# Reading a nanobody interface on a PIN-family toxin

Target, a putative PIN-family toxin component of a toxin-antitoxin system from Chloroflexota, possibly one domain of it: MFEDVTVLRTTNDTNVWVSGINWPLGNAGRVLVALREGRYVHVTSLEILFEIARVLREYFDFSDEDAYQWFQEIGELSEVVLPVERIHAIDADPTDDKFLECALTGRCDYIVSGDRHLLDLRSYRNVEILTVAAFLERLAGPLR
Binder, the starting nanobody (VHH) and first template: EVQLVESGGGLVQAGGSLRLSCVASGIMDDGHAYAWYRQPPGNERDWVATIWGSFKFYADSVKGRFTVSRDNAKNTLYLQMNSLEPEDTATYYCWDALRDIWGQGTLVTVSS

In silico complex, binder last:
């Protein structure tokens, strides 16, 4: 018998991570704190991890070493999956399909995102797509 | 079972160059990340460089002097090391991030 606690499983989009890292006192930062406290399981992929590192380096002036350190820290906090199915659901921004691929592979309950193209889907194959604020509300409520 | 084998290490004078190779027994592809680490004598293993697709990341201590690259047709990861210093003396390891597999290492000794 597993220790069967209802623990939410999410894939957080790149900008949730980038915002939480650069503005740790904001809502995205609170999502990252909740992860460190073990309040949910985060699922990610190498493609998402490298996108986070790239954005930190290219747009926030992180050194290679600091960006790579975040790559490693996020990987250690997460379940890292290798998606095998390629999904073509977001015509307006196909680079967002990687979050659907990751979340399905990791059997996530949610994708946490501020991106309009993802949020407009509302859900995809029983994965619900939430804003950061909505996800924080789910963490405060009864656990499943 | 995938294995990684490093080669190209040896003794070199300060200011010199070496090119390390890491041959994988399995297929390398652009979707996987590969890295070089090094372990100086009596010290912890330190990150050197990482490559994933076209993205390359370098430790501050080697940036500008070392270049990581790969040849997928040859299943080989490379580390070009220029302007070597005695502090670069270490055993160098390659690592397959997805499979969490390490090579056995190749020793680089930089003499003053």
């Amino acid at each position: 018998m597993f220790e069967d606690v209802t623990v939410l499983r999410t894939t957080n989009d790149t900008n949730v991570w980038v915002s939480g890292i650069n503005w740790p006192l904001g809502n995205a930062g609170r999502v990252l704190v909740a992860l460190r406290e073990g309040r949910y399981v985060h699922v990610t992929s190498l493609e998402i991890l490298f996108e986070i590192a790239r954005v930190l380096r290219e747009y926030f002036d992180f050194s290679d070493e600091d960006a790579y350190q975040w790559f490693q820290e996020i990987g250690e906090l997460s379940e890292v999956v290798l998606p095998v199915e390629r999904i073509h659901a977001i015509d307006a921004d196909p680079t967002d399909d990687k979050f659907l691929e990751c979340a399905l592979t990791g059997r996530c309950d949610y994708i946490v995102s501020g991106d309009r193209h993802l949020l407009d889907l509302r859900s995809y194959r029983n994965v619900e797509i939430l804003t950061v604020a909505a996800f924080l509300e789910r963490l405060a409520g009864p656990l499943r | 079972e995938v294995q990684l084998v490093e080669s190209g290490g040896g003794l070199v004078q300060a200011g010199g160059s070496l090119r390390l190779s890491c041959v994988a027994s399995g297929i390398m592809d652009d979707g996987h990340a590969y890295a070089w680490y090094r372990q100086p004598p009596g010290n912890e293993r330190d990150w050197v460089a990482t490559i994933w697709g076209s993205f390359k990341f370098y430790a501050d201590s080697v940036k500008g002097r070392f270049t990581v690259s790969r040849d997928n047709a040859k299943n080989t990861l490379y580390l070009q090391m220029n302007s070597l210093e005695p502090e670069d003396t270490a055993t160098y390891y390659c690592w397959d991030a997805l499979r969490d597999i390490w090579g056995q290492g190749t020793l680089v000794t930089v003499s003053s």

Every structure and binding effect described here is computed, not measured in a laboratory. Whether any of these designs really binds is unknown. Residues are numbered sequentially along each chain as shown, so the nanobody numbers may differ from standard antibody schemes.

## The site and the starting contacts

The nanobody sits mainly on helical target residues. Target Phe50 and Tyr68 offer aromatic surface, Leu46 and the loop residue Leu82 form a greasy patch, and Arg54, Arg57, Asp64 and Glu65 bring charge.

CDR2 does most of the work. Binder Thr50 touches target Phe50 and Tyr68 and hydrogen-bonds to Tyr68. Trp52 lies against Glu47 and Phe50, Phe55 against Arg54, and Phe57 against Phe50, Ala53, Arg57 and Asp64. The backbones of Lys56 and Tyr58 hydrogen-bond to Arg57 and Asp64.

Around this core, CDR1 Ala33 meets Phe50, and CDR3 Leu98 covers Leu46 and Leu82. In the framework, Tyr37 hydrogen-bonds to Gln72, Trp47 rests on Glu65 and Tyr68, and Lys63 forms a salt bridge with Asp64. Asp60 gives Glu65 a backbone hydrogen bond despite their like charges.

## The CDR2 floor and its neighbors

The first candidate carries T50V, in CDR2, and is predicted to bind much more weakly than the template. Thr50 both touches Phe50 and Tyr68 and hydrogen-bonds to Tyr68. Valine is similar in size but has no hydroxyl, so losing that bond may contribute. The model finds no reliable placement for this candidate, leaving its new contacts unknown.

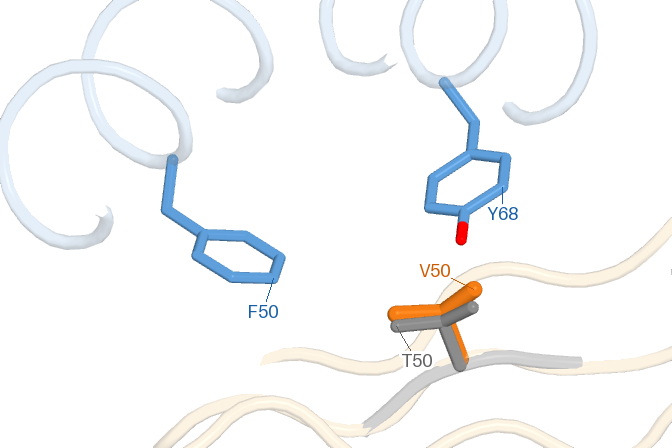
T50V, laid onto the earlier design's pose, near target Phe50 and Tyr68; old side chain gray, new one orange, target residues blue. In every panel, a dashed line is a polar contact in that particular model; the text counts only contacts that most of the models share.

T50E puts an acid at the same position, and predicted affinity falls sharply. Glutamate is larger than threonine and negatively charged, which probably suits the aromatic surroundings of Phe50 and Tyr68 poorly. Again, the predicted placement is too uncertain to read contacts from, and Thr50 stays.

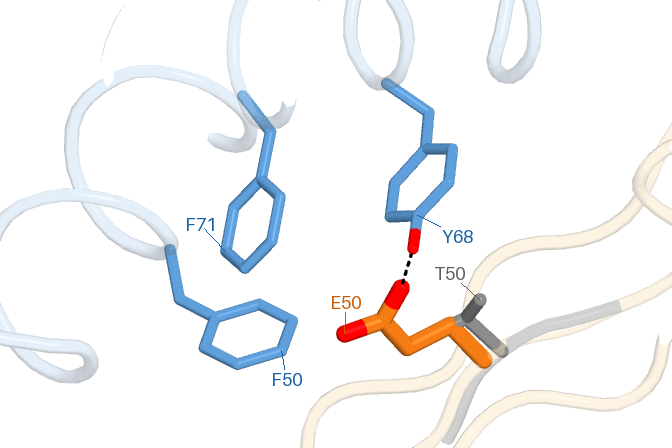
T50E in CDR2, with target Phe50, Tyr68 and Phe71.

Next comes A59G, further along CDR2. The predicted effect is strongly negative. Ala59 makes only marginal contact with target Glu65, so the known contacts do not explain so large a drop, and the replacement yields no dependable pose that might.

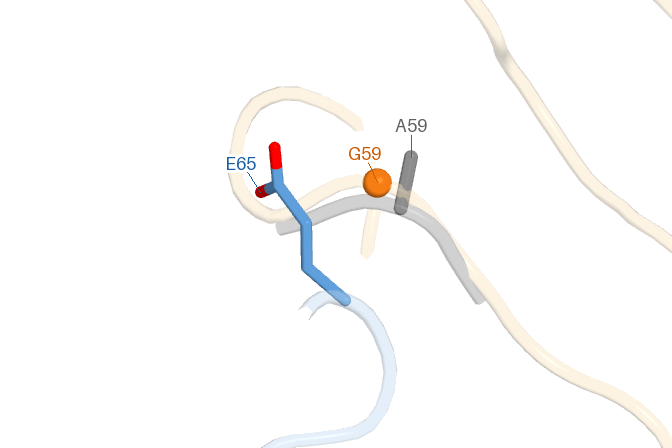
A59G in CDR2, beside target Glu65.

## The CDR3 tip and the CDR1 edge

For L98Y, in CDR3, predicted binding is far weaker than the template's. Leu98 covers the aliphatic side chains of target Leu46 and Leu82. Tyrosine is bulkier and carries a polar hydroxyl, a likely mismatch for this patch, though the new arrangement cannot be modelled with confidence.

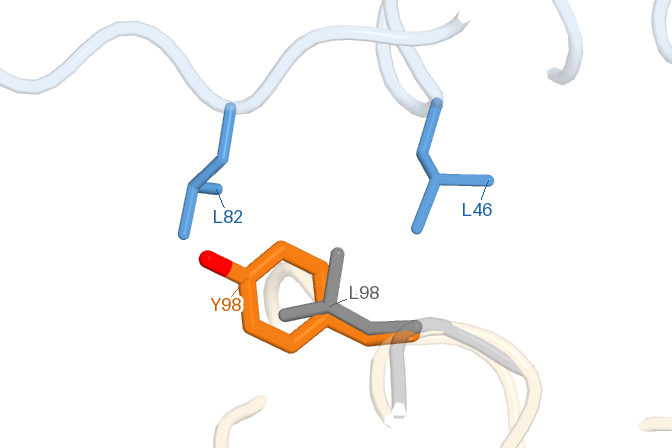
L98Y, laid onto the earlier design's pose, near target Leu46 and Leu82.

G31T + A33Q + T50I changes two CDR1 residues and one in CDR2 together, and the candidate is predicted to bind much more weakly. Gly31 has no lasting contact with the target, Ala33 touches Phe50, and Thr50 has the contacts already described. Glutamine brings a long polar side chain to the Phe50 contact, while isoleucine lacks threonine's hydroxyl. Either could hurt, but the combination cannot separate them, and its pose is unresolved.

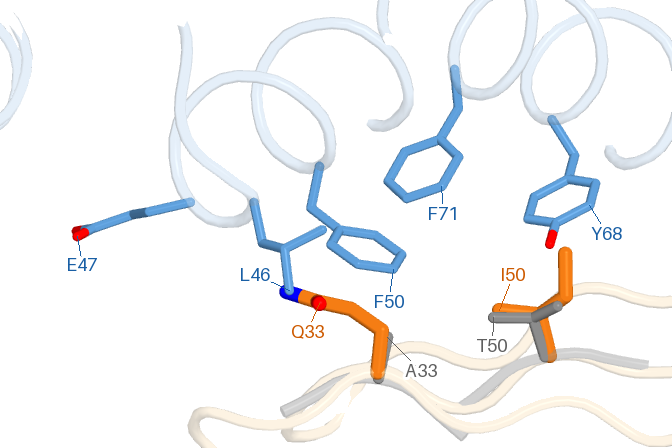
T50I and A33Q, laid onto the earlier design's pose, near target Leu46, Glu47, Phe50, Tyr68 and Phe71.

H32V is a single CDR1 replacement, and with it predicted affinity drops by a large margin. His32 has no steady contact with the target, so the interface offers no explanation. With no trustworthy pose for the valine version either, the cause stays open, and the template keeps His32.

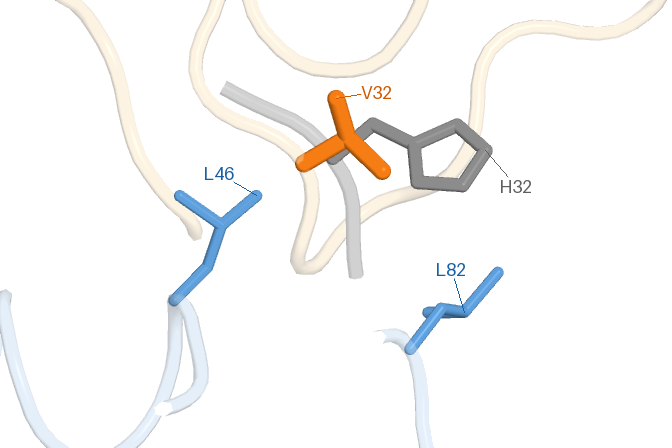
H32V, laid onto the earlier design's pose, near target Leu46 and Leu82.

## Positions 50 and 59 again

With T50Q, predicted binding is again much reduced. Glutamine is polar and uncharged, so charge alone cannot account for the poor results at this position. It is also longer than threonine, and the spot against Phe50 and Tyr68 may favor a small side chain with a hydroxyl. No settled pose is available to test that idea.

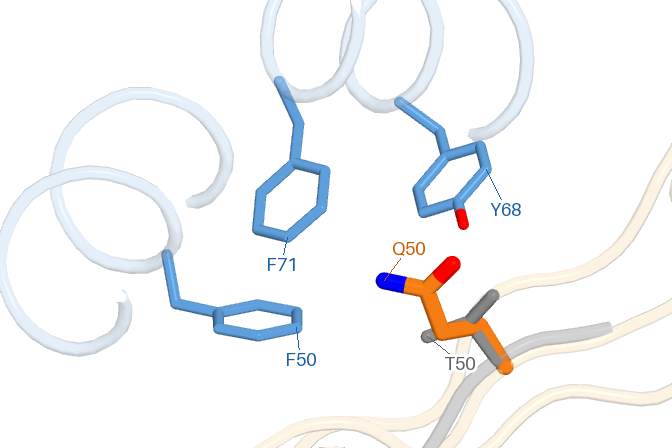
T50Q, laid onto the earlier design's pose, near target Phe50, Tyr68 and Phe71.

A59N places a larger, polar side chain where A59G placed a smaller one, and the predicted effect is once more strongly negative. Alanine's modest size may matter here, but its slight contact with Glu65 does not establish why. The asparagine version has no dependable pose, and Ala59 remains.

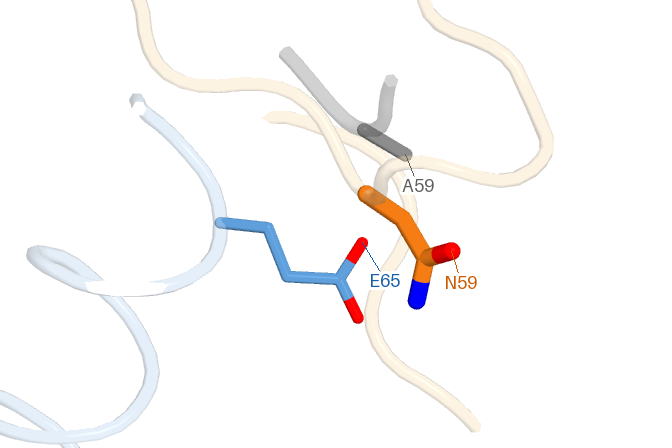
A59N in CDR2, beside target Glu65.

## The aromatic contact at position 52

W52Y exchanges one CDR2 aromatic for another, and the candidate is predicted to bind far more tightly. Trp52 touches target Glu47 and Phe50; Tyr52 keeps both and adds Leu46. A smaller aromatic ring with a hydroxyl seems to suit this mixed surface better. The replacement is carried forward, so the template now has Tyr52.

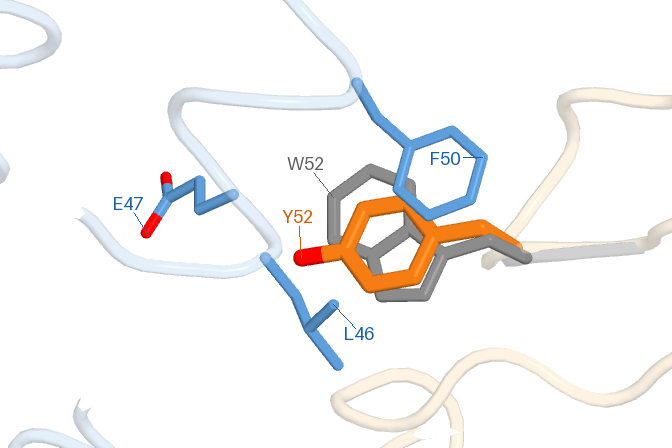
W52Y in CDR2, with target Leu46, Glu47 and Phe50.

Y52L then tests an aliphatic side chain against that new template, and predicted affinity falls steeply. Leucine has neither the ring nor the hydroxyl that Tyr52 presents to Leu46, Glu47 and Phe50, a plausible reason for the loss. The model does not settle on a pose for it.

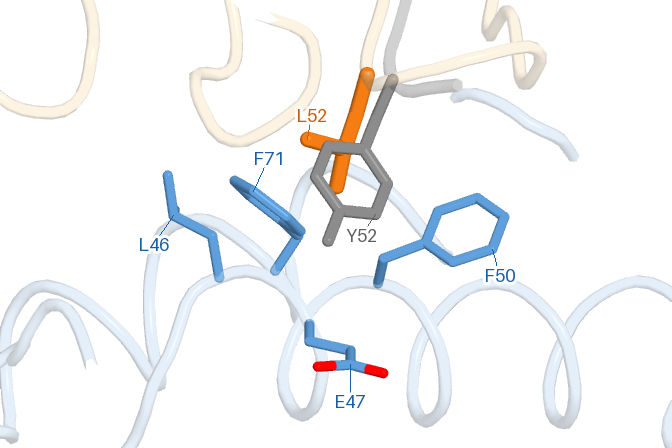
Y52L in CDR2, with target Leu46, Glu47, Phe50 and Phe71.

Y52F is a subtler test: it keeps the ring and removes only the hydroxyl. It too is predicted to bind much more weakly. The hydroxyl therefore appears to matter, although Tyr52 has no listed hydrogen bond to the target in the template. Without a reliable pose for phenylalanine, its exact role is unclear, and Tyr52 stays.

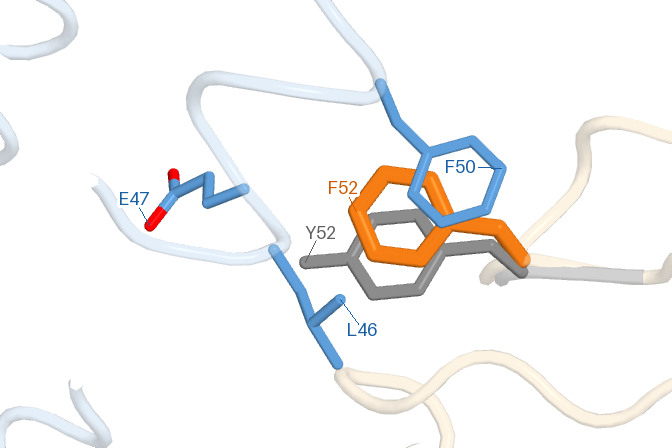
Y52F, laid onto the earlier design's pose, near target Leu46, Glu47 and Phe50.

## The outer turn of CDR2

K56R swaps one positively charged side chain for another, and predicted binding is essentially unchanged. The listed contact is a hydrogen bond from the binder's backbone to target Arg57, and it persists. That fits a position where the side chain contributes little. The template keeps Lys56.

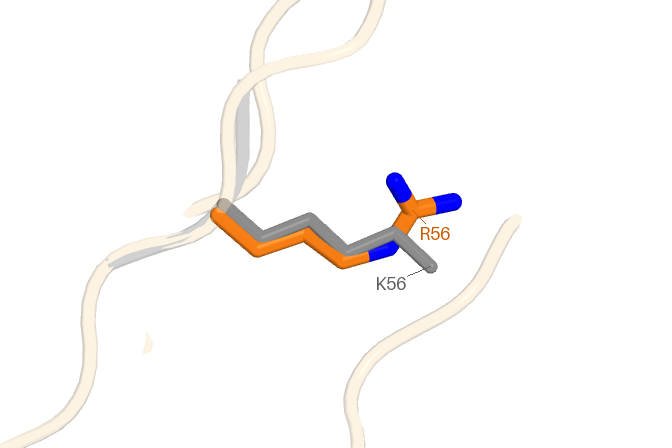
K56R in CDR2, where no target residue is close enough to be drawn.

At the neighboring position, F55L gives a positive predicted effect, and the gain is a plain one. Phe55 touches only Arg54, whereas Leu55 reaches both Arg54 and Phe50. A flexible aliphatic side chain may share itself better between them. Phe57 also gains contact with Tyr68, while Lys63 now lies near the like-charged Arg57. Leu55 joins Tyr52 in the template.

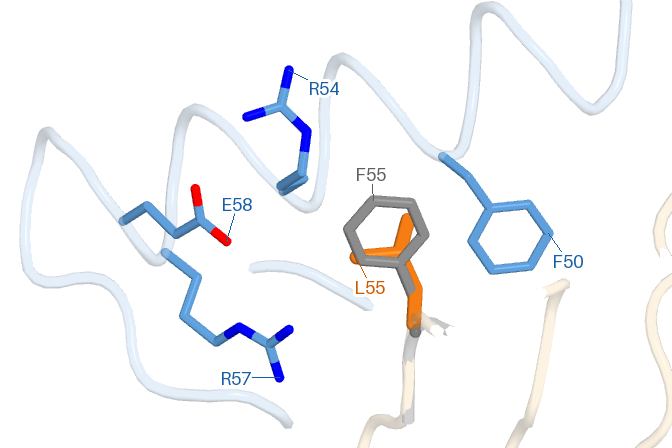
F55L in CDR2, with target Phe50, Arg54, Arg57 and Glu58.

## Combined changes across the binding loops

G31H + F57Y + A59L spans CDR1 and CDR2, and predicted binding is far weaker. In the template, Phe57 contacts Phe50, Ala53, Arg57, Asp64 and Tyr68, while Gly31 and Ala59 only graze Leu46 and Glu65. Tyrosine adds a polar hydroxyl at the busiest of the three positions, and leucine adds bulk at 59. The blame cannot be divided, and no dependable pose emerges.

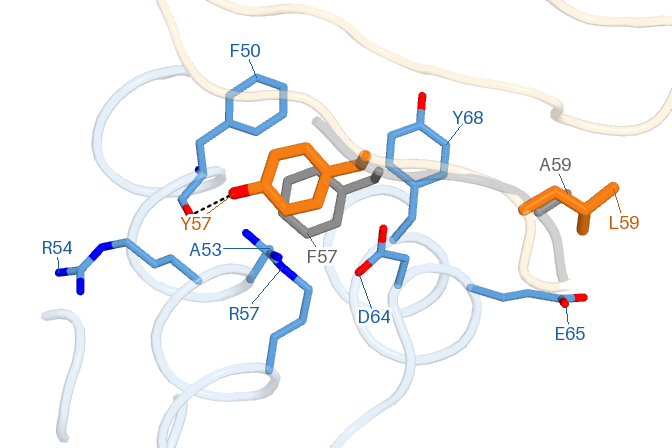
F57Y and A59L in CDR2, with target Phe50, Ala53, Arg54, Arg57, Asp64, Glu65 and Tyr68.

L55Q + F57L + Y58V stays within CDR2, and this candidate is also predicted to bind much more weakly, though its contacts can be read. Gln55 hydrogen-bonds to Arg57 and to the backbone of Phe50 but no longer touches Arg54. Leu57 loses Ala53, and Val58 keeps its backbone bond to Asp64.

Elsewhere, Tyr37 gains a hydrogen bond to Tyr68 and Tyr52 one to the backbone of Glu47, but Lys56 loses its backbone bond to Arg57 and Lys63 its packing against Asp64. New polar bonds evidently do not offset the whole change, perhaps because nonpolar contact is reduced. Which replacement matters most is unknown.

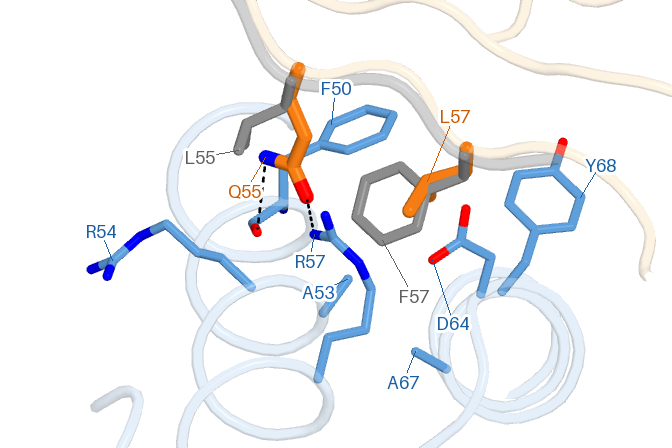
F57L and L55Q in CDR2, with target Phe50, Ala53, Arg54, Arg57, Asp64, Ala67 and Tyr68.

With Y52L + F57N + Y58Q, predicted affinity again falls heavily. Y52L was already unfavorable alone. Here asparagine also replaces the broad aromatic surface of Phe57 with a small polar group, a likely further cost. Tyr58 uses its backbone to bond Asp64, so the effect of glutamine there is hard to judge, especially without a settled pose.

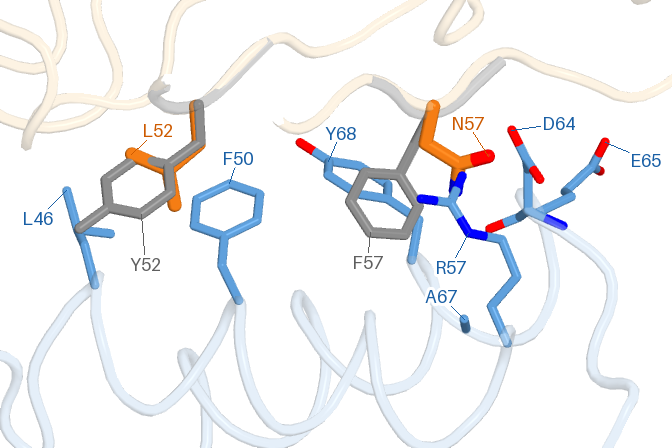
F57N and Y52L, laid onto the earlier design's pose, near target Leu46, Phe50, Arg57, Asp64, Glu65, Ala67 and Tyr68.

## CDR3 against the greasy patch

A97Y, in CDR3, is predicted to bind more tightly than the template, by a clear step. Ala97 has no steady target contact; Tyr97 lies against Leu46 and Phe71. A large aromatic side chain probably gains by covering this nonpolar surface. Tyr97 enters the template beside Tyr52 and Leu55.

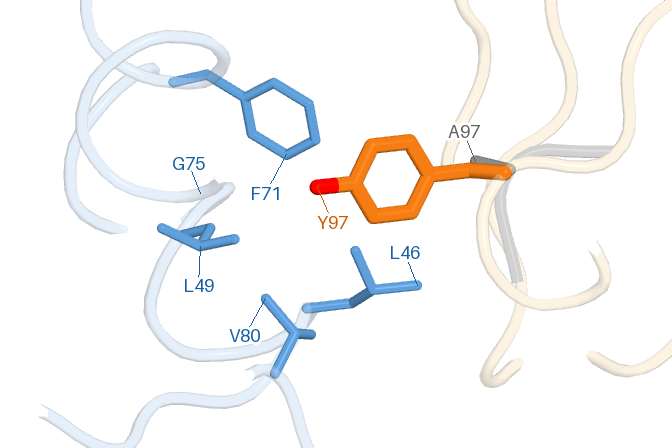
A97Y in CDR3, with target Leu46, Leu49, Phe71, Gly75 and Val80.

K56T + L98I + D100L pairs one CDR2 replacement with two in CDR3, and predicted binding is clearly stronger. Thr56 keeps the backbone bond to Arg57, Ile98 still covers Leu46 and Leu82, and residue 100 has no steady target contact before or after.

Tyr97 gains a hydrogen bond to Tyr68, while Thr50 loses its own bond to that residue, Tyr52 its contact with Leu46, and Phe57 its contact with Phe50. The improvement therefore comes with a rearrangement, and cannot be assigned to any one replacement. All three are carried forward.

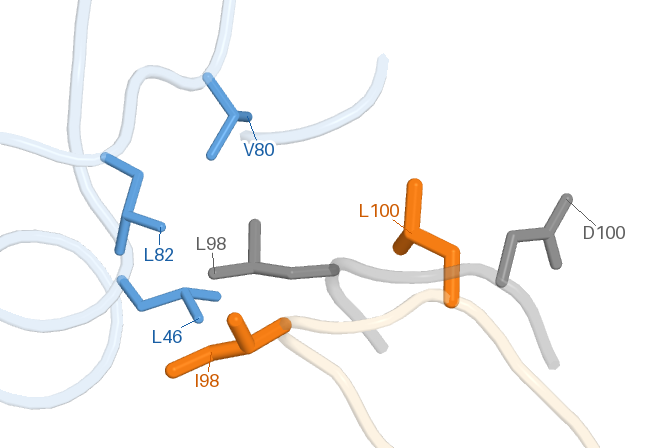
L98I and D100L in CDR3, with target Leu46, Val80 and Leu82.

## What this target wants from a binder

The last template is the best design overall, with predicted binding far stronger than the start's. It combines W52Y, F55L, K56T, A97Y, L98I and D100L: EVQLVESGGGLVQAGGSLRLSCVASGIMDDGHAYAWYRQPPGNERDWVATIYGSLTFYADSVKGRFTVSRDNAKNTLYLQMNSLEPEDTATYYCWDYIRLIWGQGTLVTVSS

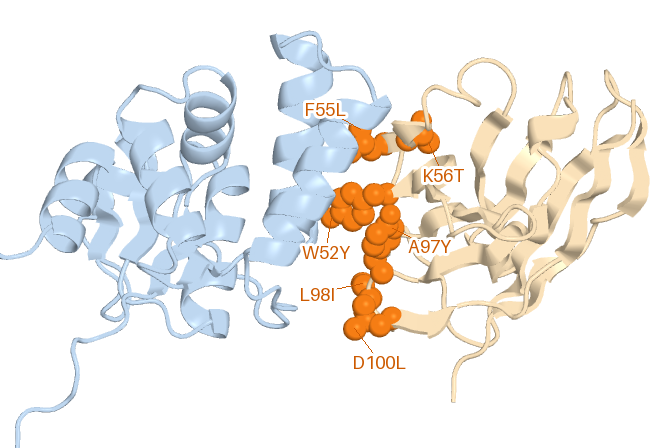
The whole final complex, target pale blue and binder pale orange, with side chains that differ from the start shown as orange spheres.

For the target's Phe50 and Tyr68 surface, the predictions favor threonine at binder position 50. Valine, glutamate and glutamine all fare badly alone, and isoleucine does so in a combination. Small size plus a hydroxyl is the best reading, yet the final design lacks the hydrogen bond to Tyr68, so that bond is not essential in every context. At 52, they favor tyrosine over tryptophan, leucine or phenylalanine.

Position 55 favors leucine over phenylalanine, letting it touch both Phe50 and Arg54. Phe57 is worth keeping for its broad contact, though its replacements were tested only in combinations. Alanine is the safest choice at 59, and histidine at 32, for reasons the contacts leave open. Position 56 looks tolerant, since its backbone makes the bond to Arg57.

In CDR3, the predictions favor tyrosine at 97, over Leu46 and Phe71, and an aliphatic side chain at 98, facing Leu46 and Leu82. Leucine and isoleucine both appear in favorable designs there, whereas tyrosine at 98 is best avoided. The benefit of leucine at 100 remains unproven on its own.

At the charged edge, Lys63 pairs with Asp64, and the backbones at 58 and 60 bond to Asp64 and Glu65. Lys63 and Asp60 were never varied, so keeping them is a cautious choice rather than a tested rule. Overall, the predictions favor well-matched nonpolar and aromatic contact, and caution against trading it for extra polar bonds.